The site on this target, a hydrogenase maturation protease from Methanoculleus, poses a problem of mixed chemistry. Nonpolar side chains from β-strands and a neighbouring helix form a greasy patch, bordered by both acidic and basic residues. A binder must cover that patch while displacing water from as few unpartnered polar groups as possible.

Target sequence: MFVGVGNRMWGDDGIGSVLLDSIKDHVRHAIDAGITPEEYTGIIKRFDPSVIVFLDAVDWGADPGRITIVEREEVSWVRMGIHKISLEILMEYLQEETGADVFIIGIQPAVVAQSSGLSPESSQAVRHCAGVILSLLDRENL

Starting design, an 83-residue minibinder: MTRREKKAAVVRRARRRAREALENGEDTIAALLEEVARAEREFPDEAPVMIMYVLRTFLLVPQGLDPPPGASPEFQEGWREGA

Computed backbone of the complex, before any changes:
């Protein structure tokens, strides 16, 4: 299950939402949660997933556009987008309530400012990450 | 095998395979899919989480990145052994 998080109106804070848009038509279970991922806990719990994957901007001091995956237990080592503290609490809650393993696929942002689009670095990273995810999904294993 | 040992083995092999693919100029997506299929065959009950570890490895290696400093001990062990 994939959950996109972020604010599309704040430049690279929209990374998670834009990445979700790129893959959502090819997954059975995707949520465009925007800035309020906590509102979707009931839906997520009813689906009863074994793995939950959040898509978000993640700041860990890398060059803009770098891609990583962070486990729930690792989130204290990174800065997440506009929902830093609430997303960490939400991930812990979901893991406790569902028993799922919880991950973030994160992209290092370049520019977080009021804007309707991603920076060039973030846009390229979103396209690359989406391509990798879609290749996995075409193999019927996610 | 314990779940910890399974995770370390998956990460070790994935890192070695990803590095090999880059060094040989192979298609790294094809190599990723091979390792995903291998993890599914070896650990069917835990396949989704093992796939996430393979995926993380195949994202990090081409970028020349290390895992986060707080990565789990079993991920770090497999990562080092796959160097």
């Amino acid at each position: 299950m994939f959950v996109g998080v972020g604010n599309r109106m704040w430049g690279d804070d929209g990374i998670g939402s834009v990445l979700l848009d790129s893959i959502k038509d090819h997954v059975r279970h995707a949520i465009d949660a925007g800035i309020t991922p906590e509102e979707y806990t009931g839906i997520i719990k009813r689906f009863d997933p074994s793995v939950i994957v959040f898509l978000d901007a993640v700041d860990w001091g890398a060059d803009p556009g770098r891609i990583t995956i962070v486990e729930r237990e690792e989130v204290s080592w990174v800065r997440m987008g506009i929902h830093k503290i609430s997303l960490e609490i939400l991930m812990e809650y979901l893991q406790e309530e569902t028993g799922a393993d919880v991950f973030i696929i994160g992209i290092q942002p370049a520019v977080v400012a009021q804007s309707s689009g991603l920076s060039p670095e973030s846009s390229q990273a979103v396209r690359h990450c989406a391509g990798v995810i879609l290749s996995l999904l075409d193999r019927e294993n996610l | 095998m314990t779940r910890r040992e399974k995770k370390a083995a998956v990460v070790r092999r994935a890192r070695r395979r990803a590095r090999e693919a880059l060094e040989n100029g192979e298609d790294t997506i094809a190599a990723l899919l091979e390792e995903v299929a291998r993890a599914e065959r070896e650990f069917p009950d835990e396949a989704p989480v093992m796939i996430m570890y393979v995926l993380r490895t195949f994202l990090l290696v081409p970028q020349g990145l290390d895992p986060p400093p707080g990565a789990s001990p079993e991920f770090q062990e497999g990562w080092r052994e796959g160097a």

All structures here are computer models, and each effect on binding is a prediction from evaluating those models, with nothing measured.

At the start, the binder's third helix lays Met52, Leu55 and Leu59 around target Ile69, and its second helix leans on target Leu136. Each variant carries a pair of binder mutations and is compared with the incumbent, the best design so far. Paired changes make individual effects hard to separate, so the explanations are inferences.

## Variant 1

Leu33→Arg with Ala71→Thr is predicted to be helpful. In the second helix, Leu33 rests against target Leu136 and Arg139. Arginine instead forms a salt bridge with target Asp138 and hydrogen bonds involving the backbone at target Ser135 and Arg139, which may outweigh its closeness to the positive charge of Arg139. In the binder's loop, Thr71 settles against target Glu74, which alanine only grazes. Either mutation could contribute, and both pass into the new incumbent.

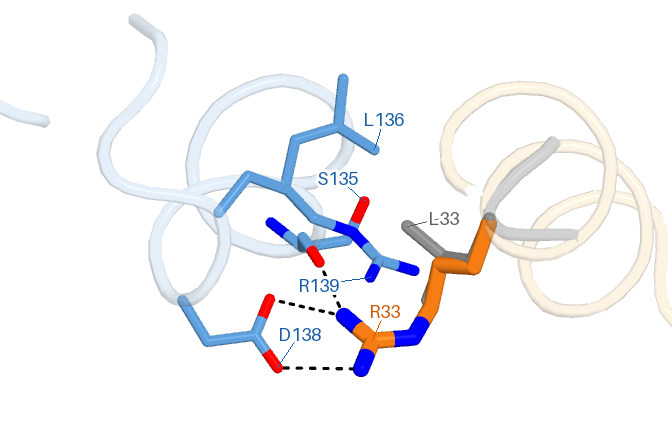
Leu33→Arg beside target Ser135, Leu136, Asp138 and Arg139, with the old side chain gray, the new one orange and target residues blue. Dashes in these pictures mark polar contacts in a single prediction; the text follows the consensus of the predictions, so the two can differ.

## Variant 2

Gln63→Met with Leu65→Glu is predicted to be very harmful. Gln63, ending the third helix, hydrogen-bonds to the backbone of target Ile67, which methionine's side chain cannot replicate. In the following loop, Glu65 gives up leucine's packing on target Arg66 and finds no stable partner. The pair probably loosens this end of the interface, and the incumbent stays.

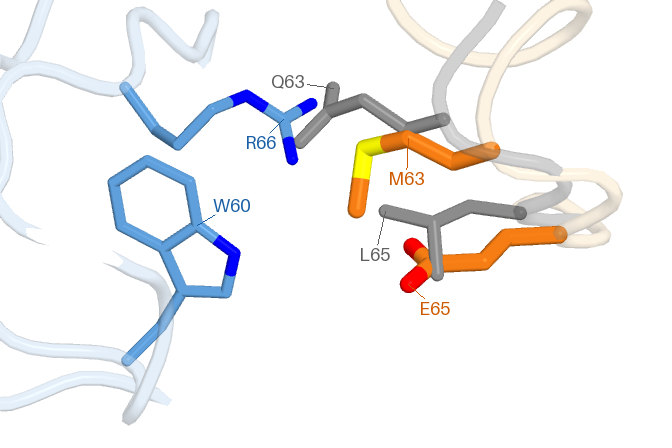
Gln63→Met and Leu65→Glu near target Trp60 and Arg66, with the old binder superimposed on the new pose.

## Variant 3

Val49→Asn with Thr71→Leu is predicted to be strongly harmful. Early in the third helix, Val49 touches target Asp101 and Phe103; asparagine hydrogen-bonds to the aspartate but leaves the ring. Leu71 still meets target Glu74, now without a hydroxyl to offer a polar neighbour. These modest contact changes do not explain so large a setback.

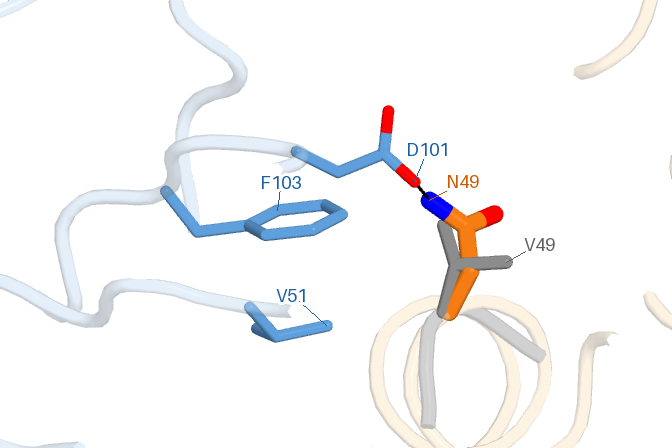
Val49→Asn with target Val51, Asp101 and Phe103.

## Variant 4

Arg33→Phe with Arg56→Ser is predicted to be harmful. Phe33 lies against target Ser135 and Arg139 but cannot reproduce arginine's polar bonds. In the third helix, Arg56 pairs with target Glu71 and Glu74 and hydrogen-bonds to the backbone of target Ile69, whereas serine merely touches Ile69. Removing salt bridges from both helices is a plausible cause.

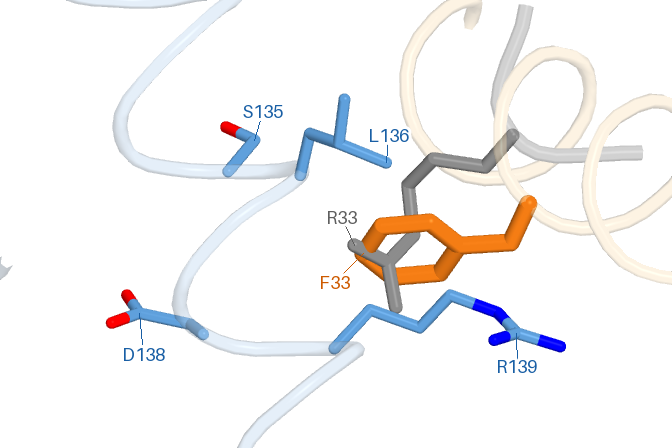
Arg33→Phe among target Ser135, Leu136, Asp138 and Arg139.

## Variant 5

The loop mutations Leu65→Val and Thr71→Ala are predicted to be harmful together. Valine keeps leucine's contact with target Arg66, while the return to alanine leaves target Glu74 scarcely touched. That thinner packing may be the cost, although the pairing prevents a firm assignment.

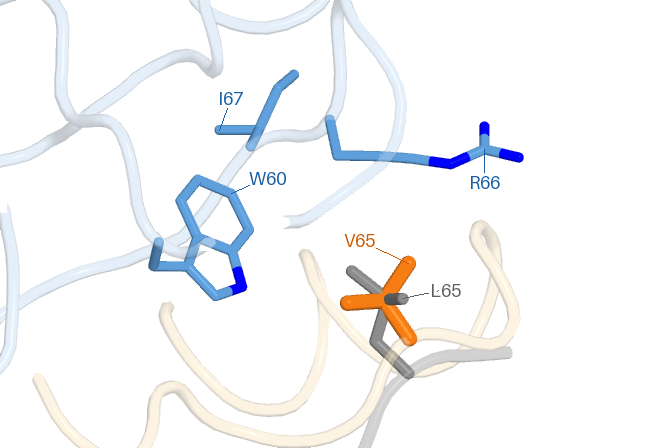
Leu65→Val near target Trp60, Arg66 and Ile67.

## Variant 6

Val49→Arg with Pro62→Asp is predicted to be helpful. Arg49 keeps valine's packing on target Asp101 and adds a salt bridge to it. Like Asn49, it leaves target Phe103, so that contact seems dispensable at this position. Late in the third helix, Asp62 just reaches target His128, where proline has no lasting contact, and binder Leu65 now also meets target Trp60. The charge pair is an attractive explanation, though removing a helical proline could matter too. This variant becomes the incumbent.

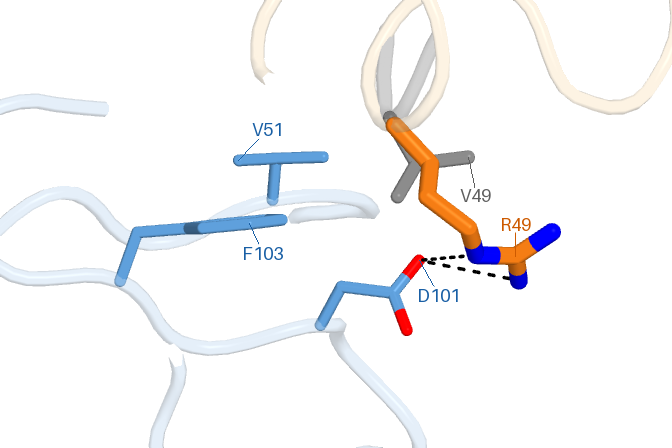
Val49→Arg with target Val51, Asp101 and Phe103.

## Variant 7

Ile29→Thr with Val54→Ile is predicted to be harmless, with no clear gain. In the second helix, Ile29 packs against target Val132, while the smaller, more polar threonine only brushes target Ser135. Neither residue at binder position 54 engages the target consistently. The Val132 contact appears expendable here, but the incumbent is retained.

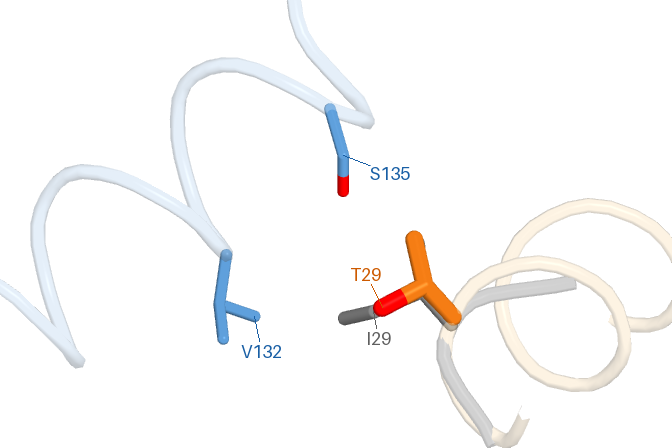
Ile29→Thr beside target Val132 and Ser135.

## Variant 8

Arg33→Met with Leu55→Gln is predicted to be severely harmful. Met33 packs on target Leu136 and Arg139, losing arginine's salt bridge and hydrogen bonds. Leu55 sits between target Ile69 and Leu136; glutamine keeps both contacts and reaches target Val132 as well. An amide among such hydrocarbon side chains sheds water without gaining hydrogen bonds, so an added contact need not be a benefit. Both mutations may share the blame.

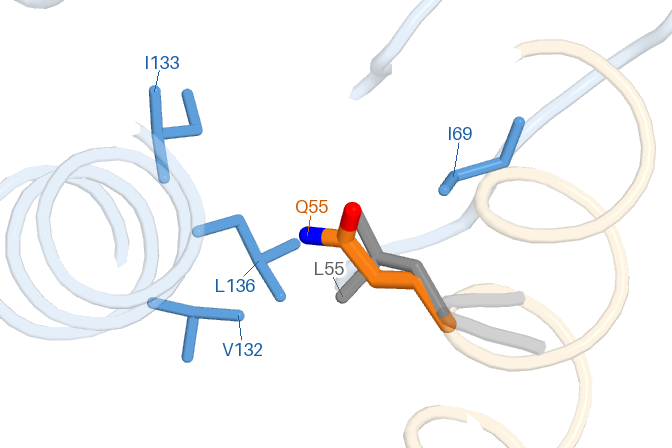
Leu55→Gln among target Ile69, Val132, Ile133 and Leu136.

## Variant 9

Glu40→Arg with Leu60→Glu is predicted to be harmful. From the second helix, Glu40 forms a salt bridge with target Arg139. Reversing the charge removes that bridge, and Arg40 only skims target Glu140 and Asn141. Glu60 adds a marginal touch on target Thr68, where leucine has no steady partner. Binder Arg56 also loses its bridge to target Glu71, so weakened charge pairing is a likely cause.

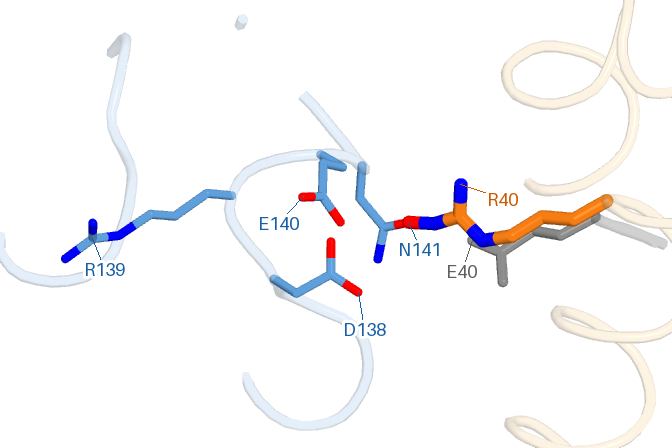
Glu40→Arg near target Asp138, Arg139, Glu140 and Asn141.

## Variant 10

Asn24→Arg with Thr57→Val is predicted to be harmless. These positions, in the first and third helices, make no sustained contact with the target before or after. With no apparent gain, neither mutation is carried forward.

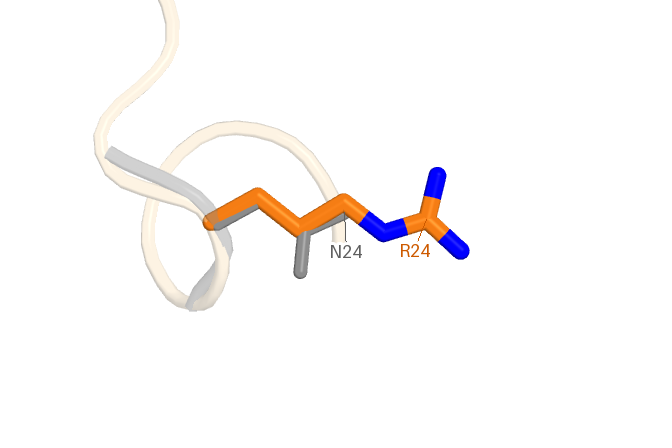
Asn24→Arg, with no target residue close enough to be drawn.

## Variant 11

Together, Val36→Met and Arg56→Asn are predicted to be harmful. In the second helix, Met36 keeps valine's contact with target Arg139 and adds target Leu136. Asn56 preserves both the packing and the backbone hydrogen bond at target Ile69, but loses the salt bridges to target Glu71 and Glu74. Read alongside Ser56, this suggests that the position needs arginine's charge and reach.

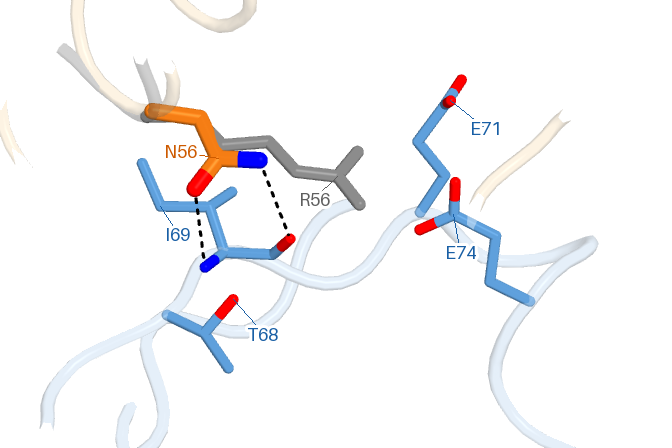
Arg56→Asn with target Thr68, Ile69, Glu71 and Glu74.

## Variant 12

Pro48→Ala with Leu65→Trp is predicted to be highly harmful. Near the start of the third helix, alanine keeps proline's contact with target Val51 and adds target Asn141. Trp65 stays against target Arg66 but loses leucine's contact with target Trp60. The bulky indole may fit poorly, or the helix may miss proline's rigidity.

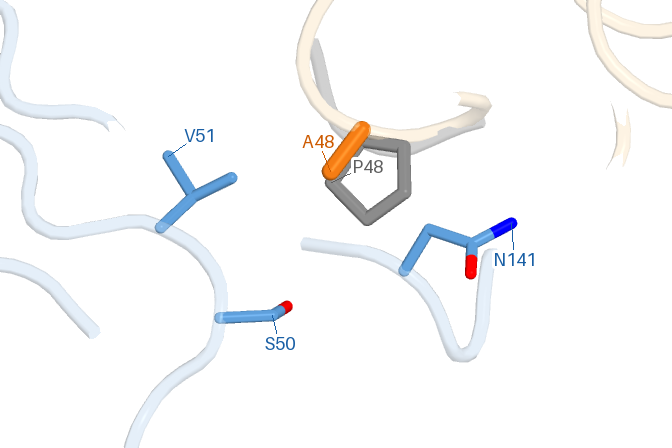
Pro48→Ala beside target Ser50, Val51 and Asn141.

## Variant 13

Glu40→Ser with Leu65→Trp is predicted to be very harmful. Serine, short and neutral, loses glutamate's hold on target Arg139, and binder Val36 leaves that residue too. Trp65 touches target Ala62 and Arg66 but again misses target Trp60. Large losses with different partner mutations cast suspicion on tryptophan at this position, without isolating it.

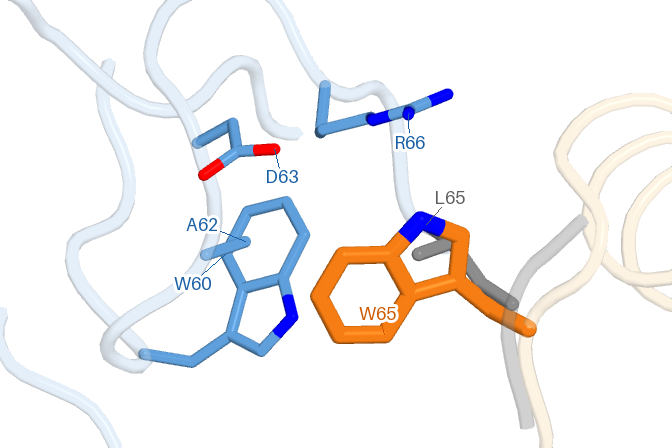
Leu65→Trp near target Trp60, Ala62, Asp63 and Arg66.

## Variant 14

Ala14→Thr with Leu65→Val is predicted to be harmless. Position 14, in the first helix, makes no regular target contact with either side chain. Valine only grazes target Trp60 and Arg66, against which leucine packs. Lighter contact is evidently tolerable, hinting that tryptophan's difficulty is its bulk. The incumbent is unchanged.

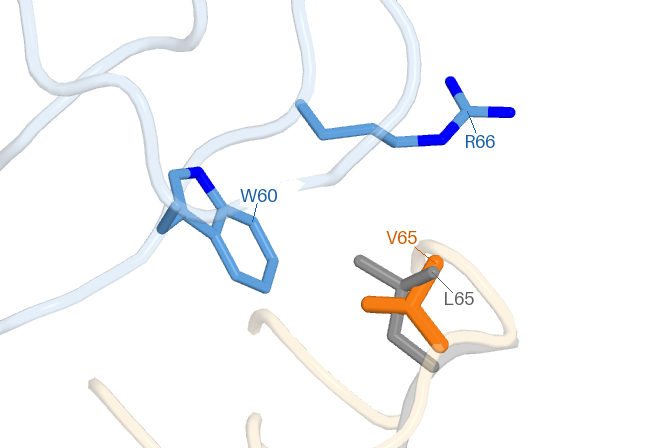
Leu65→Val with target Trp60 and Arg66.

## Variant 15

Leu65→Val with Thr71→Ser is predicted to be harmless as well. Val65 keeps target Arg66 and gives up target Trp60, while Ser71, like threonine in this incumbent, scarcely reaches target Glu74. The contrast with variant 5 might reflect the hydroxyl that serine keeps and alanine lacks, but the incumbents differ. Neither mutation is adopted.

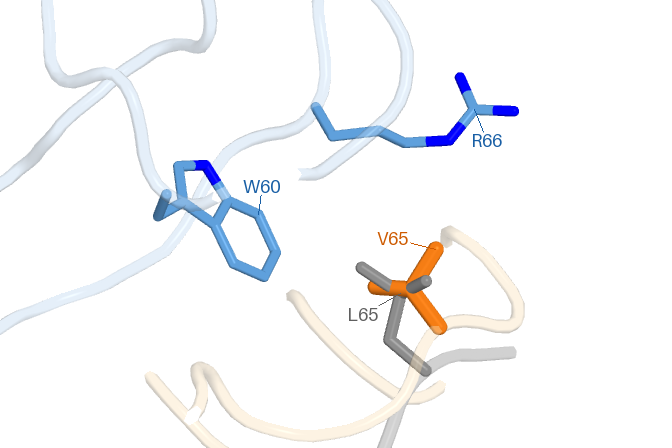
Leu65→Val, from the variant with Thr71→Ser, beside target Trp60 and Arg66.

## Variant 16

Leu55→Phe with Leu65→Glu is predicted to be harmful. Phe55 keeps target Ile69 and Leu136 and extends to target Val132 and Ile133. Glu65 trades leucine's packing for a salt bridge with target Arg66, and binder Pro68 loses target Trp60. The ring may crowd the core, or an exposed salt bridge may be a poor substitute for nonpolar packing.

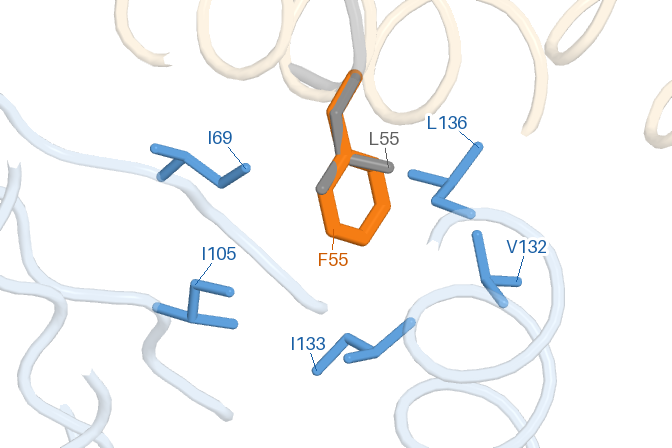
Leu55→Phe among target Ile69, Ile105, Val132, Ile133 and Leu136.

## Variant 17

Ile29→Thr with Thr71→Ser is predicted to be harmful, although each appears in an earlier harmless variant. Thr29 again leaves target Val132, Ser71 stays at the fringe of target Glu74, and binder Leu65 loses target Trp60. Small costs may accumulate, but the contacts offer no clear explanation.

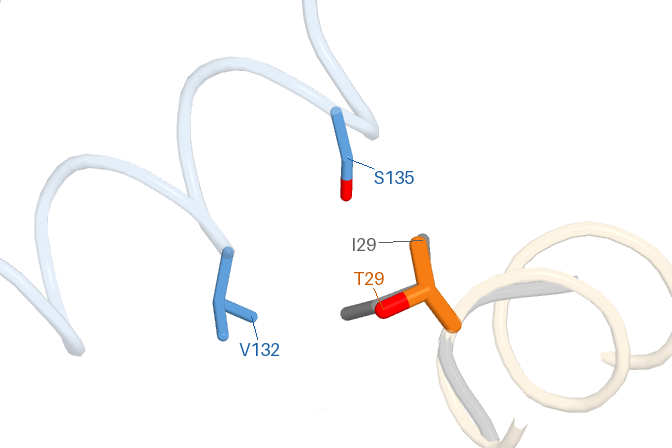
Ile29→Thr, from the variant with Thr71→Ser, near target Val132 and Ser135.

## Variant 18

Glu40→Pro with Gly70→Ala is predicted to be harmful. Proline removes the salt bridge to target Arg139 and may distort the second helix, since it lacks a backbone NH. In the loop, Ala70 packs on target Trp77, which glycine hardly reaches. Every variant replacing Glu40 fares worse, consistent with a useful charge pair there.

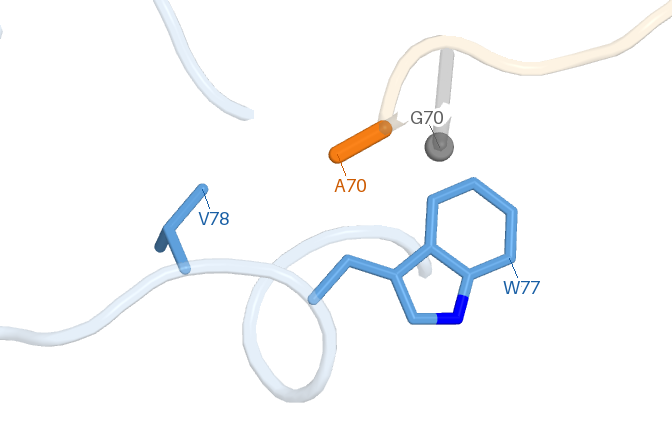
Gly70→Ala beside target Trp77 and Val78.

## What the target wants

The best design overall is variant 6, carrying Leu33→Arg, Ala71→Thr, Val49→Arg and Pro62→Asp. It is predicted to bind far better than the start, and its interface is modelled with confidence.

Final sequence: MTRREKKAAVVRRARRRAREALENGEDTIAALREEVARAEREFPDEAPRMIMYVLRTFLLVDQGLDPPPGTSPEFQEGWREGA

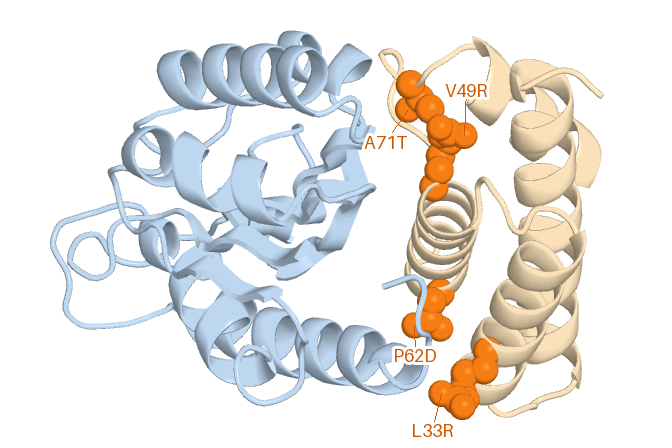
The whole final complex, with the target pale blue, the binder pale orange and side chains that differ from the start as orange spheres.

The predictions favor a nonpolar centre, with binder Met52, Leu55 and Leu59 around target Ile69 and binder Leu32 on target Leu136. Of these, only Leu55 is varied, and leucine appears preferable to an amide or an aromatic ring.

Around that centre, they favor complementary charges on the binder: Arg33 for target Asp138, Glu40 for target Arg139, Arg49 for target Asp101, and Arg56 for target Glu71 and Glu74. Binder Gln63 supplies a hydrogen bond to the backbone of target Ile67. In the loop, a modest aliphatic side chain suits position 65, beside target Trp60 and Arg66, and threonine is the safest choice at 71.

Although every mutation is judged with a partner, the predictions argue against removing or reversing those charges, burying a polar group at 55, or placing tryptophan or glutamate at 65. They favor contacts of matching chemistry and size over simply touching more of the target.